Q: Which surface of the target does this nanobody cover?

A: The target is TuaG, a bacterial glycosyltransferase of teichuronic acid biosynthesis. The nanobody lies along an exposed strand and covers the helices and loops beside it. All structures and shifts in binding described here are computed by a model that judges predicted interfaces, and none is measured.

Q: The target sequence is: MGDHDKSPDVSIITPVFNATPHLEETLNSVLAQSSPDWEHILIDDGSQDGSAAIIKRYAASDSRITLIRLEKNAGAAVARNAGIEAAKGRFIAFLDSDDLWLPEKLSAQVAFMESTGAALSYTGYEVMKEDGERTGEVSTAAASLSYRDMLRYNQIGCLTAMYDTRQVGKVYMPELRKRQDYALWLRILRQTGTARGLDQVLALYRQRSGSISRNKLDLIRYHWRLFREFEELSVARSAYYLAWNILGRLVKK

The starting nanobody is: QWQLVESGGGLVQAGGSLRLSCTASGFTRIIYGMGWYRQTAGNEREWVAWIFLSGGTNYADSVKGRFTISRDNAKNTVYLQMNSLKPEDTAVYYCAALGPQPGTNIAETYWGQGTPVTVSS

Backbone model:
Amino acid sequence: MGDHDKSPDVSIITPVFNATPHLEETLNSVLAQSSPDWEHILIDDGSQDGSAAIIKRYAASDSRITLIRLEKNAGAAVARNAGIEAAKGRFIAFLDSDDLWLPEKLSAQVAFMESTGAALSYTGYEVMKEDGERTGEVSTAAASLSYRDMLRYNQIGCLTAMYDTRQVGKVYMPELRKRQDYALWLRILRQTGTARGLDQVLALYRQRSGSISRNKLDLIRYHWRLFREFEELSVARSAYYLAWNILGRLVKK
Amino acid sequence: QWQLVESGGGLVQAGGSLRLSCTASGFTRIIYGMGWYRQTAGNEREWVAWIFLSGGTNYADSVKGRFTISRDNAKNTVYLQMNSLKPEDTAVYYCAALGPQPGTNIAETYWGQGTPVTVSS
Repeated sequence: MGDHDKSPDVSIITPVFNATPHLEETLNSVLAQSSPDWEHILIDDGSQDGSAAIIKRYAASDSRITLIRLEKNAGAAVARNAGIEAAKGRFIAFLDSDDLWLPEKLSAQVAFMESTGAALSYTGYEVMKEDGERTGEVSTAAASLSYRDMLRYNQIGCLTAMYDTRQVGKVYMPELRKRQDYALWLRILRQTGTARGLDQVLALYRQRSGSISRNKLDLIRYHWRLFREFEELSVARSAYYLAWNILGRLVKK
Repeated sequence: QWQLVESGGGLVQAGGSLRLSCTASGFTRIIYGMGWYRQTAGNEREWVAWIFLSGGTNYADSVKGRFTISRDNAKNTVYLQMNSLKPEDTAVYYCAALGPQPGTNIAETYWGQGTPVTVSS
């Protein structure tokens, strides 16, 4: 019986920064998981609201919940990387502090990854309004995605993603202020070639008021850096995939 | 009882270099990562660089390309190589370590005493 018997199946990574109006709902959605075999690592990146106090209360009542407190806001990538570093689970999954999982999410996705052998998987999700009202608008999950598919545009929602450290080890987000999740998926896909989709709605993505992407130039700059610096693509290939990313945003709504 | 001991601070001219070091001792638990913060007079501490036990690094935008963080896990020591120093880099530099608080599900940042760095023009 070695140390394997004490490790959770899934380590859930949640960065936290000033997350109080939705943080308790997110915590409760994890507590409501039909699978008991998880740890929830919440990384507080210097919140100035009551976020840390909420997490402390939950951690005091459930040993599967861990708070990591960072002193200053260093951004979501640093917080997520601290969580990945602390993770003890075979699978690493991501959940933002304002999103929710449905009760079967962990059990269904772990079973899917075990049966398919996928090193990276994703699911469908439904959009909910800021107040929690479900909209019925669903993002479906393609059956598989290649590295090339993902270069064209990001098709994996962070709240749906899970990867298998037994196959790829721990993989960390690069130093990129935006699109760190997309960068992580590309980094994993360079190792595995493909990711597998479980086309089942297992997560709820919360819309934020005023969350219209008006800063298209910043997104272009971050995509360019991603392709050039982290994926090390040629200028020609970077321009090609940047054009696809722009087109993908216009087509996918 | 654990502690963090910084060294390597001092006075340097603009454009120069310094190397800070920080040794963690007395830890009986795993340290998730170590890093550097800095504080100028009248301001809050600001993050500078971070290195995780696995070797991953992150840098604040203001120092990226000029500062390099590295570690020697056998000695529980981290280094901050500071190149192309500017007067704006003048601060007290604090070593930080992230690790679990005994008997709890909480990990926190532990601090060294600080080492002053002055960059003259």

Positions count straight along each chain, with no antibody numbering scheme. What does the first trial, N58W in CDR2, do?

A: It scores about level with the start, which remains the running best. N58 lies against target V78 and E175, and tryptophan keeps both while reaching target P174. However, binder W47 loses target A74 and V78, and binder T109 loses a hydrogen bond to the backbone of target R69. Gains and losses may cancel.

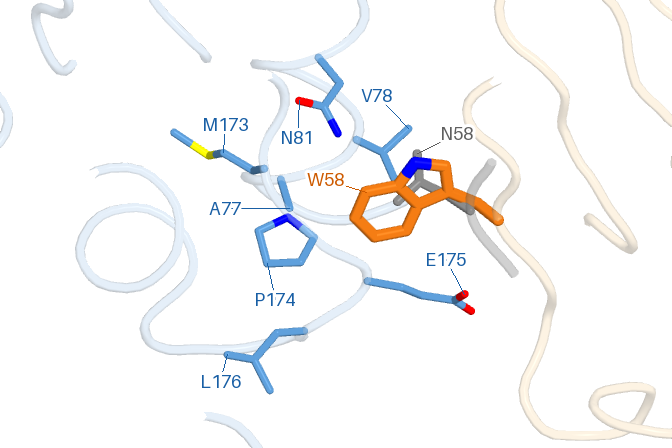
N58W near target V78, P174 and E175, with the old side chain gray, the new one orange and target residues blue. These views use one predicted model apiece and draw its polar contacts as dashes; the text follows the consensus of the predictions, so the two can differ.

Q: What about A107I, in CDR3?

A: The modelled interaction gets much stronger, and this becomes the running best. A107 forms backbone hydrogen bonds with target L67 and R69 and touches target I68. Isoleucine keeps all that and also reaches target T66, though binder Y32 loses contact with target I68. A side chain branched at its first carbon suits strand geometry, and this one probably covers surface that alanine leaves bare.

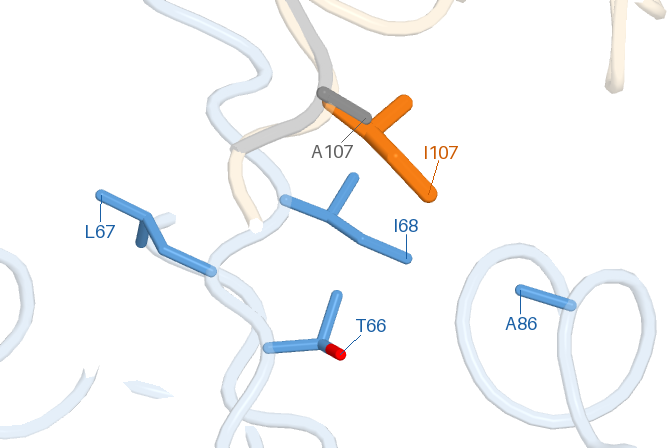
A107I beside target T66, L67 and I68.

Q: From there, how does I107V/T109E fare?

A: It scores far below the running best and is dropped. Valine preserves the backbone pairing and the contact with target I68 but no longer reaches target T66. In the running best, binder T109 hydrogen bonds to the backbone of target R69 and L70. Glutamate gives up those bonds, instead touching target L70 and bonding to the backbone of target E71. Either change, or both, could be responsible.

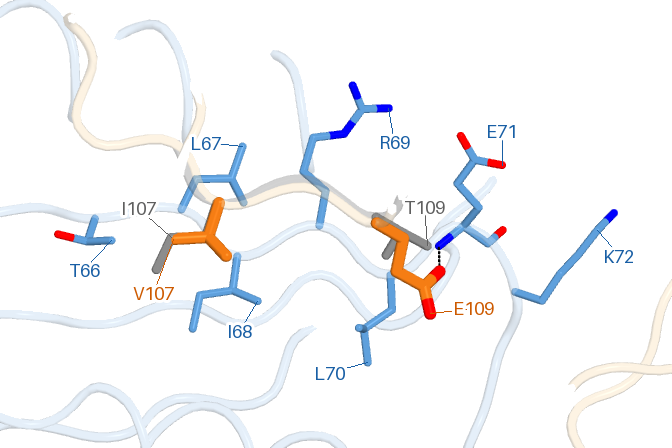
I107V/T109E along the target stretch from T66 to K72.

Q: And N105M?

A: That is predicted to destabilize the complex, so N105 stays. The asparagine side chain hydrogen bonds to the backbone of target A59 and I65. Methionine keeps the main-chain bond to target L67 and touches target S63, but it has no amide to offer those backbone groups, which likely explains the loss.

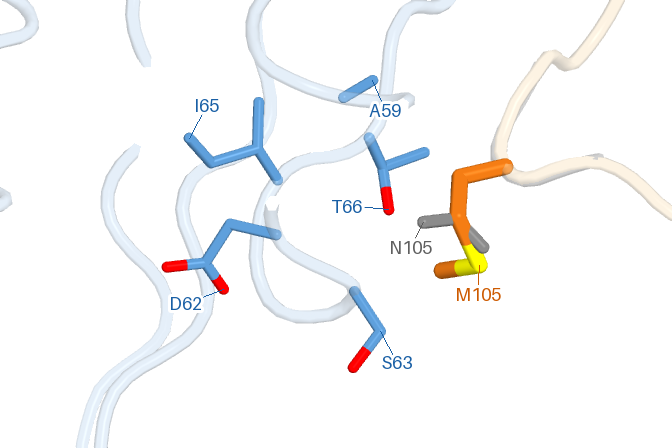
N105M among target A59, S63 and I65.

Q: What happens with Y59N/I107M?

A: The modelled interaction gets much weaker, and neither change is kept. Binder Y59 rests against target E175, whereas asparagine hydrogen bonds to it, and binder N58 adds a backbone bond to the same residue. M107 retains the strand pairing and target I68, but trades target T66 for A86. Losing T66 echoes the valine variant, though neither trial isolates position 107.

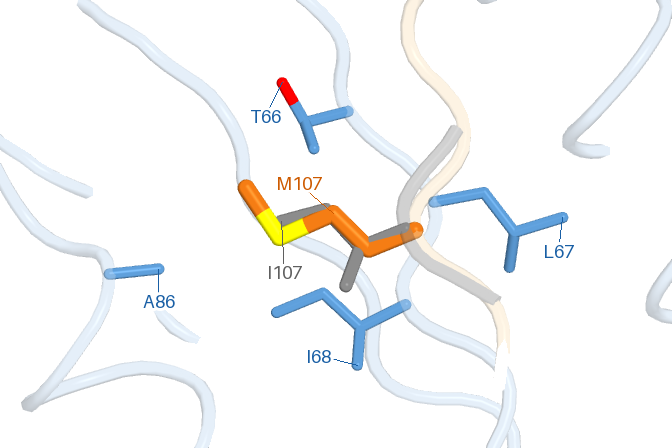
I107M with target T66, I68 and A86.

Q: How about L98V, in CDR3?

A: This scores far below the running best, so leucine stays. L98 nestles against target I68 and L70, while the shorter valine only grazes I68. Binder L53 gains a backbone hydrogen bond to target E85, apparently too little to make up for the lost hydrophobic packing.

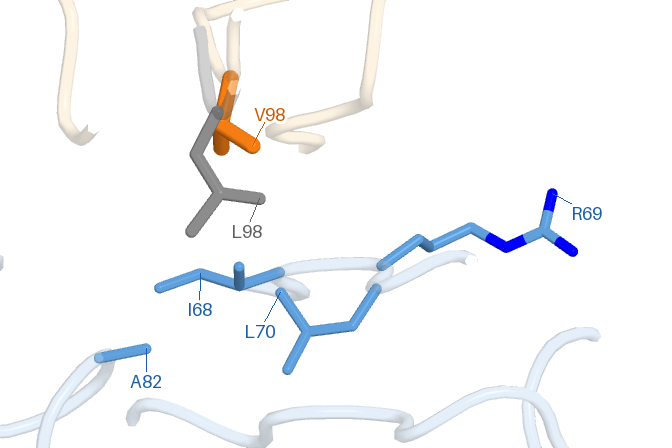
L98V facing target I68 and L70.

Q: What does I106Y do?

A: Predicted binding is essentially unchanged, and I106 is retained. Both side chains lie against target K56 and L67, suggesting room for a ring but no extra reward for one. Elsewhere, binder E44 loses its salt bridge to target K72, with no evident net cost.

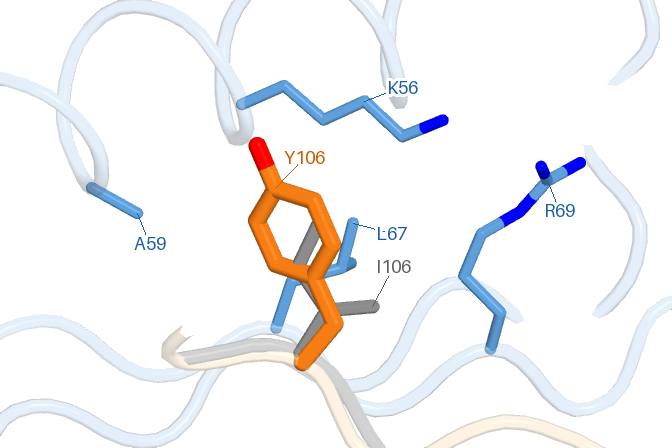
I106Y next to target K56 and L67.

Q: And N105W/I106F together?

A: The pair is predicted to destabilize the complex severely and is set aside. Beforehand, N105 bonds to the backbone of target A59, I65 and L67, and I106 touches target K56 and L67. The variant cannot be placed reliably, so its contacts are unknown. Since 106 tolerates tyrosine, suspicion falls on the tryptophan, but that is an inference.

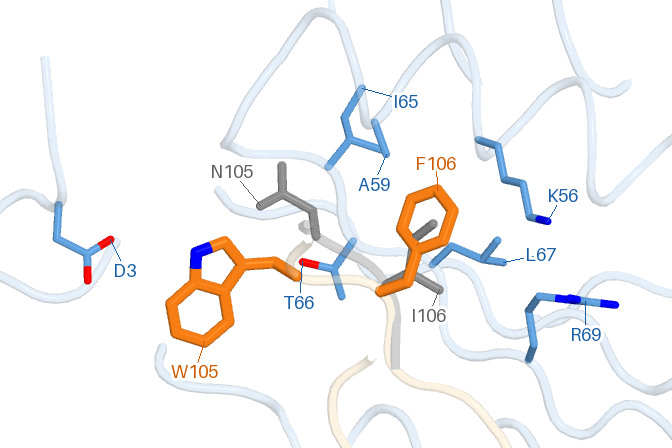
N105W/I106F laid onto the earlier design's pose, near target K56, A59, I65 and L67.

Q: What about N105F alone?

A: The modelled interaction gets far weaker, and N105 again stays. No dependable binding arrangement emerges, so there are no new contacts to compare with asparagine's hydrogen bonds. Taken with methionine and tryptophan, this suggests that the site needs a compact polar group and takes poorly to hydrophobic bulk.

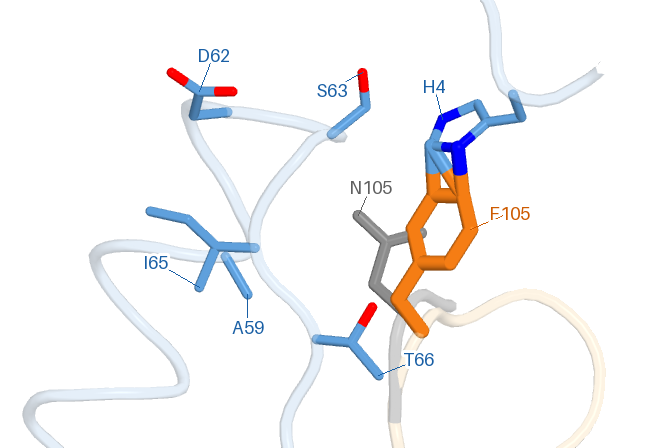
N105F with target A59, D62, S63 and I65.

Q: How does L53R/E108D compare?

A: It scores above the running best and takes its place. In CDR2, arginine lies against target E85 as leucine does. In CDR3, aspartate preserves glutamate's packing and salt bridge with target R69, while sitting near the like charge of target E71. These contacts don't explain the gain. A positive charge near target E85 might help, but no salt bridge appears there, and neither change is tested alone.

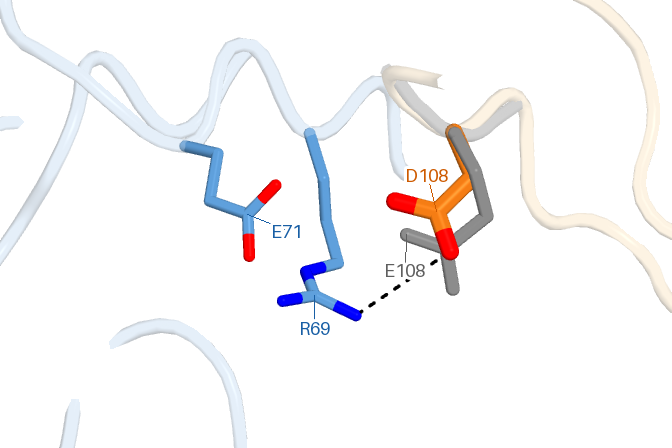
E108D beside target R69 and E71.

Q: With those in place, what does L98W do?

A: It is predicted to destabilize the complex greatly, so it is not carried forward. Tryptophan leaves leucine's partners, target I68 and L70, and touches target A82 instead. Binder T109 loses hydrogen bonds to the backbone of target R69 and L70, and binder W111 loses its bond to target E71. The ring seems too large for this spot and may dislodge its neighbours.

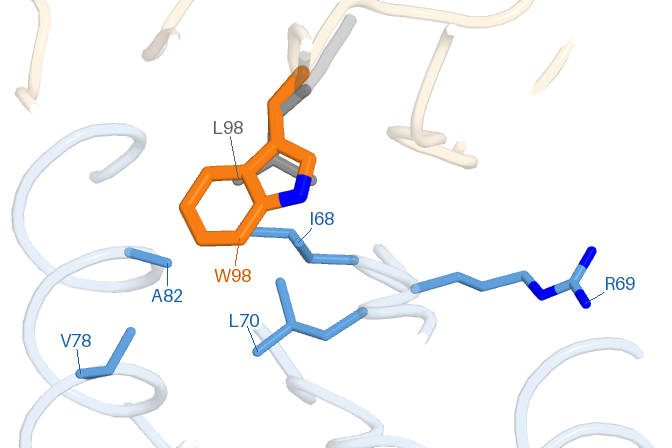
L98W among target I68, L70 and A82.

Q: And G56V/G99S?

A: The modelled interaction gets stronger, making this the new running best. Neither glycine has a lasting contact with the target. V56, in CDR2, now meets the ring of target Y172, while S99, in CDR3, still has no steady partner. Binder K64 loses a salt bridge to target E175. The added hydrophobic contact is a plausible cause, but serine could also influence the loop's shape, so the credit belongs to the pair.

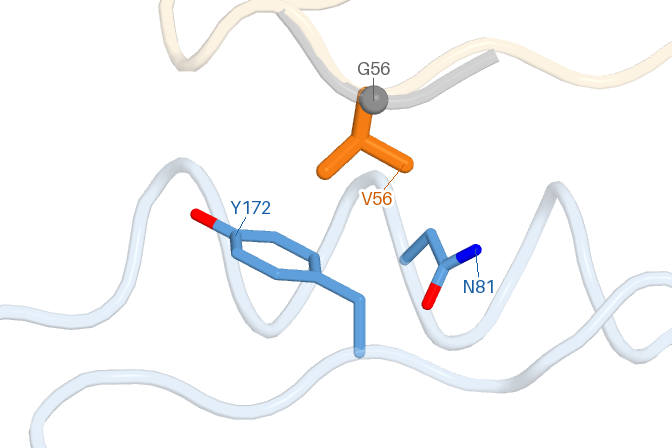
G56V near target N81 and Y172.

Q: What comes of R29G/S54G?

A: It scores about the same as the running best and is not adopted. R29, in CDR1, only brushes target M1 and G2, and glycine there makes no regular contact. At 54, glycine keeps the backbone hydrogen bond to target E85 but loses serine's side-chain bond to it and the contact with target Y172. Binder R53 gains packing against target E85, which may compensate.

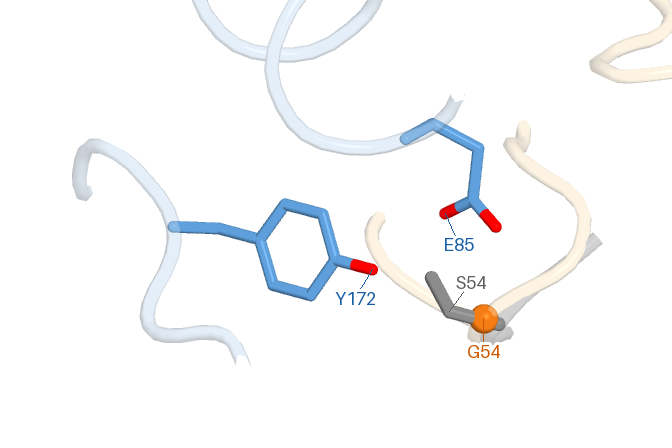
S54G beside target E85 and Y172.

Q: And T109A?

A: The modelled interaction holds roughly steady, and T109 stays. Alanine loses the hydroxyl's bonds to the backbone of target R69 and L70 but keeps the main-chain bond to R69. That pairing may matter more than the side chain, since it disappears in both the T109E and L98W variants.

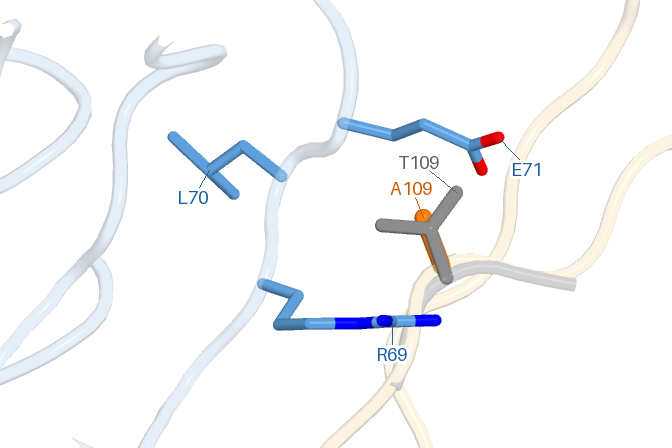
T109A alongside target R69, L70 and E71.

Q: Which design comes out best overall?

A: The one carrying L53R/G56V/G99S/A107I/E108D. It scores far above the start, and its interface is predicted with confidence.

Its sequence is: QWQLVESGGGLVQAGGSLRLSCTASGFTRIIYGMGWYRQTAGNEREWVAWIFRSGVTNYADSVKGRFTISRDNAKNTVYLQMNSLKPEDTAVYYCAALSPQPGTNIIDTYWGQGTPVTVSS

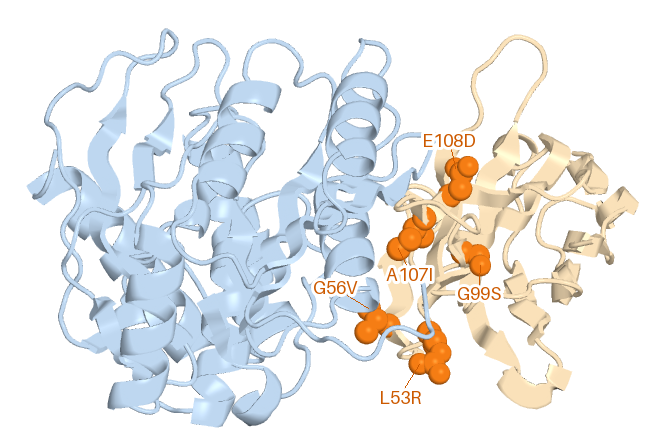
The whole final complex, with the target pale blue, the binder pale orange and side chains that differ from the start as orange spheres.

Q: So what does this target want from a binder?

A: The predictions favor a CDR3 that pairs its backbone with target L67 and R69 through positions 105, 107 and 109. They prefer isoleucine at 107 to cover target T66 and I68, leucine at 98 to fit target I68 and L70, and asparagine at 105 to hydrogen bond to the target backbone. Around that core, the best design sets acidic D108 against target R69, aromatic F52 against target N81, A82 and E85, and hydrophobic V56 against target Y172, though none of these is tested alone.

The model tolerates tyrosine at 106, alanine at 109 and tryptophan at 58 without rewarding them. It disfavors shrinking or greatly enlarging the side chain at 98, placing hydrophobic bulk at 105, and changes that pull 107 off target T66 or break the backbone pairing at 109.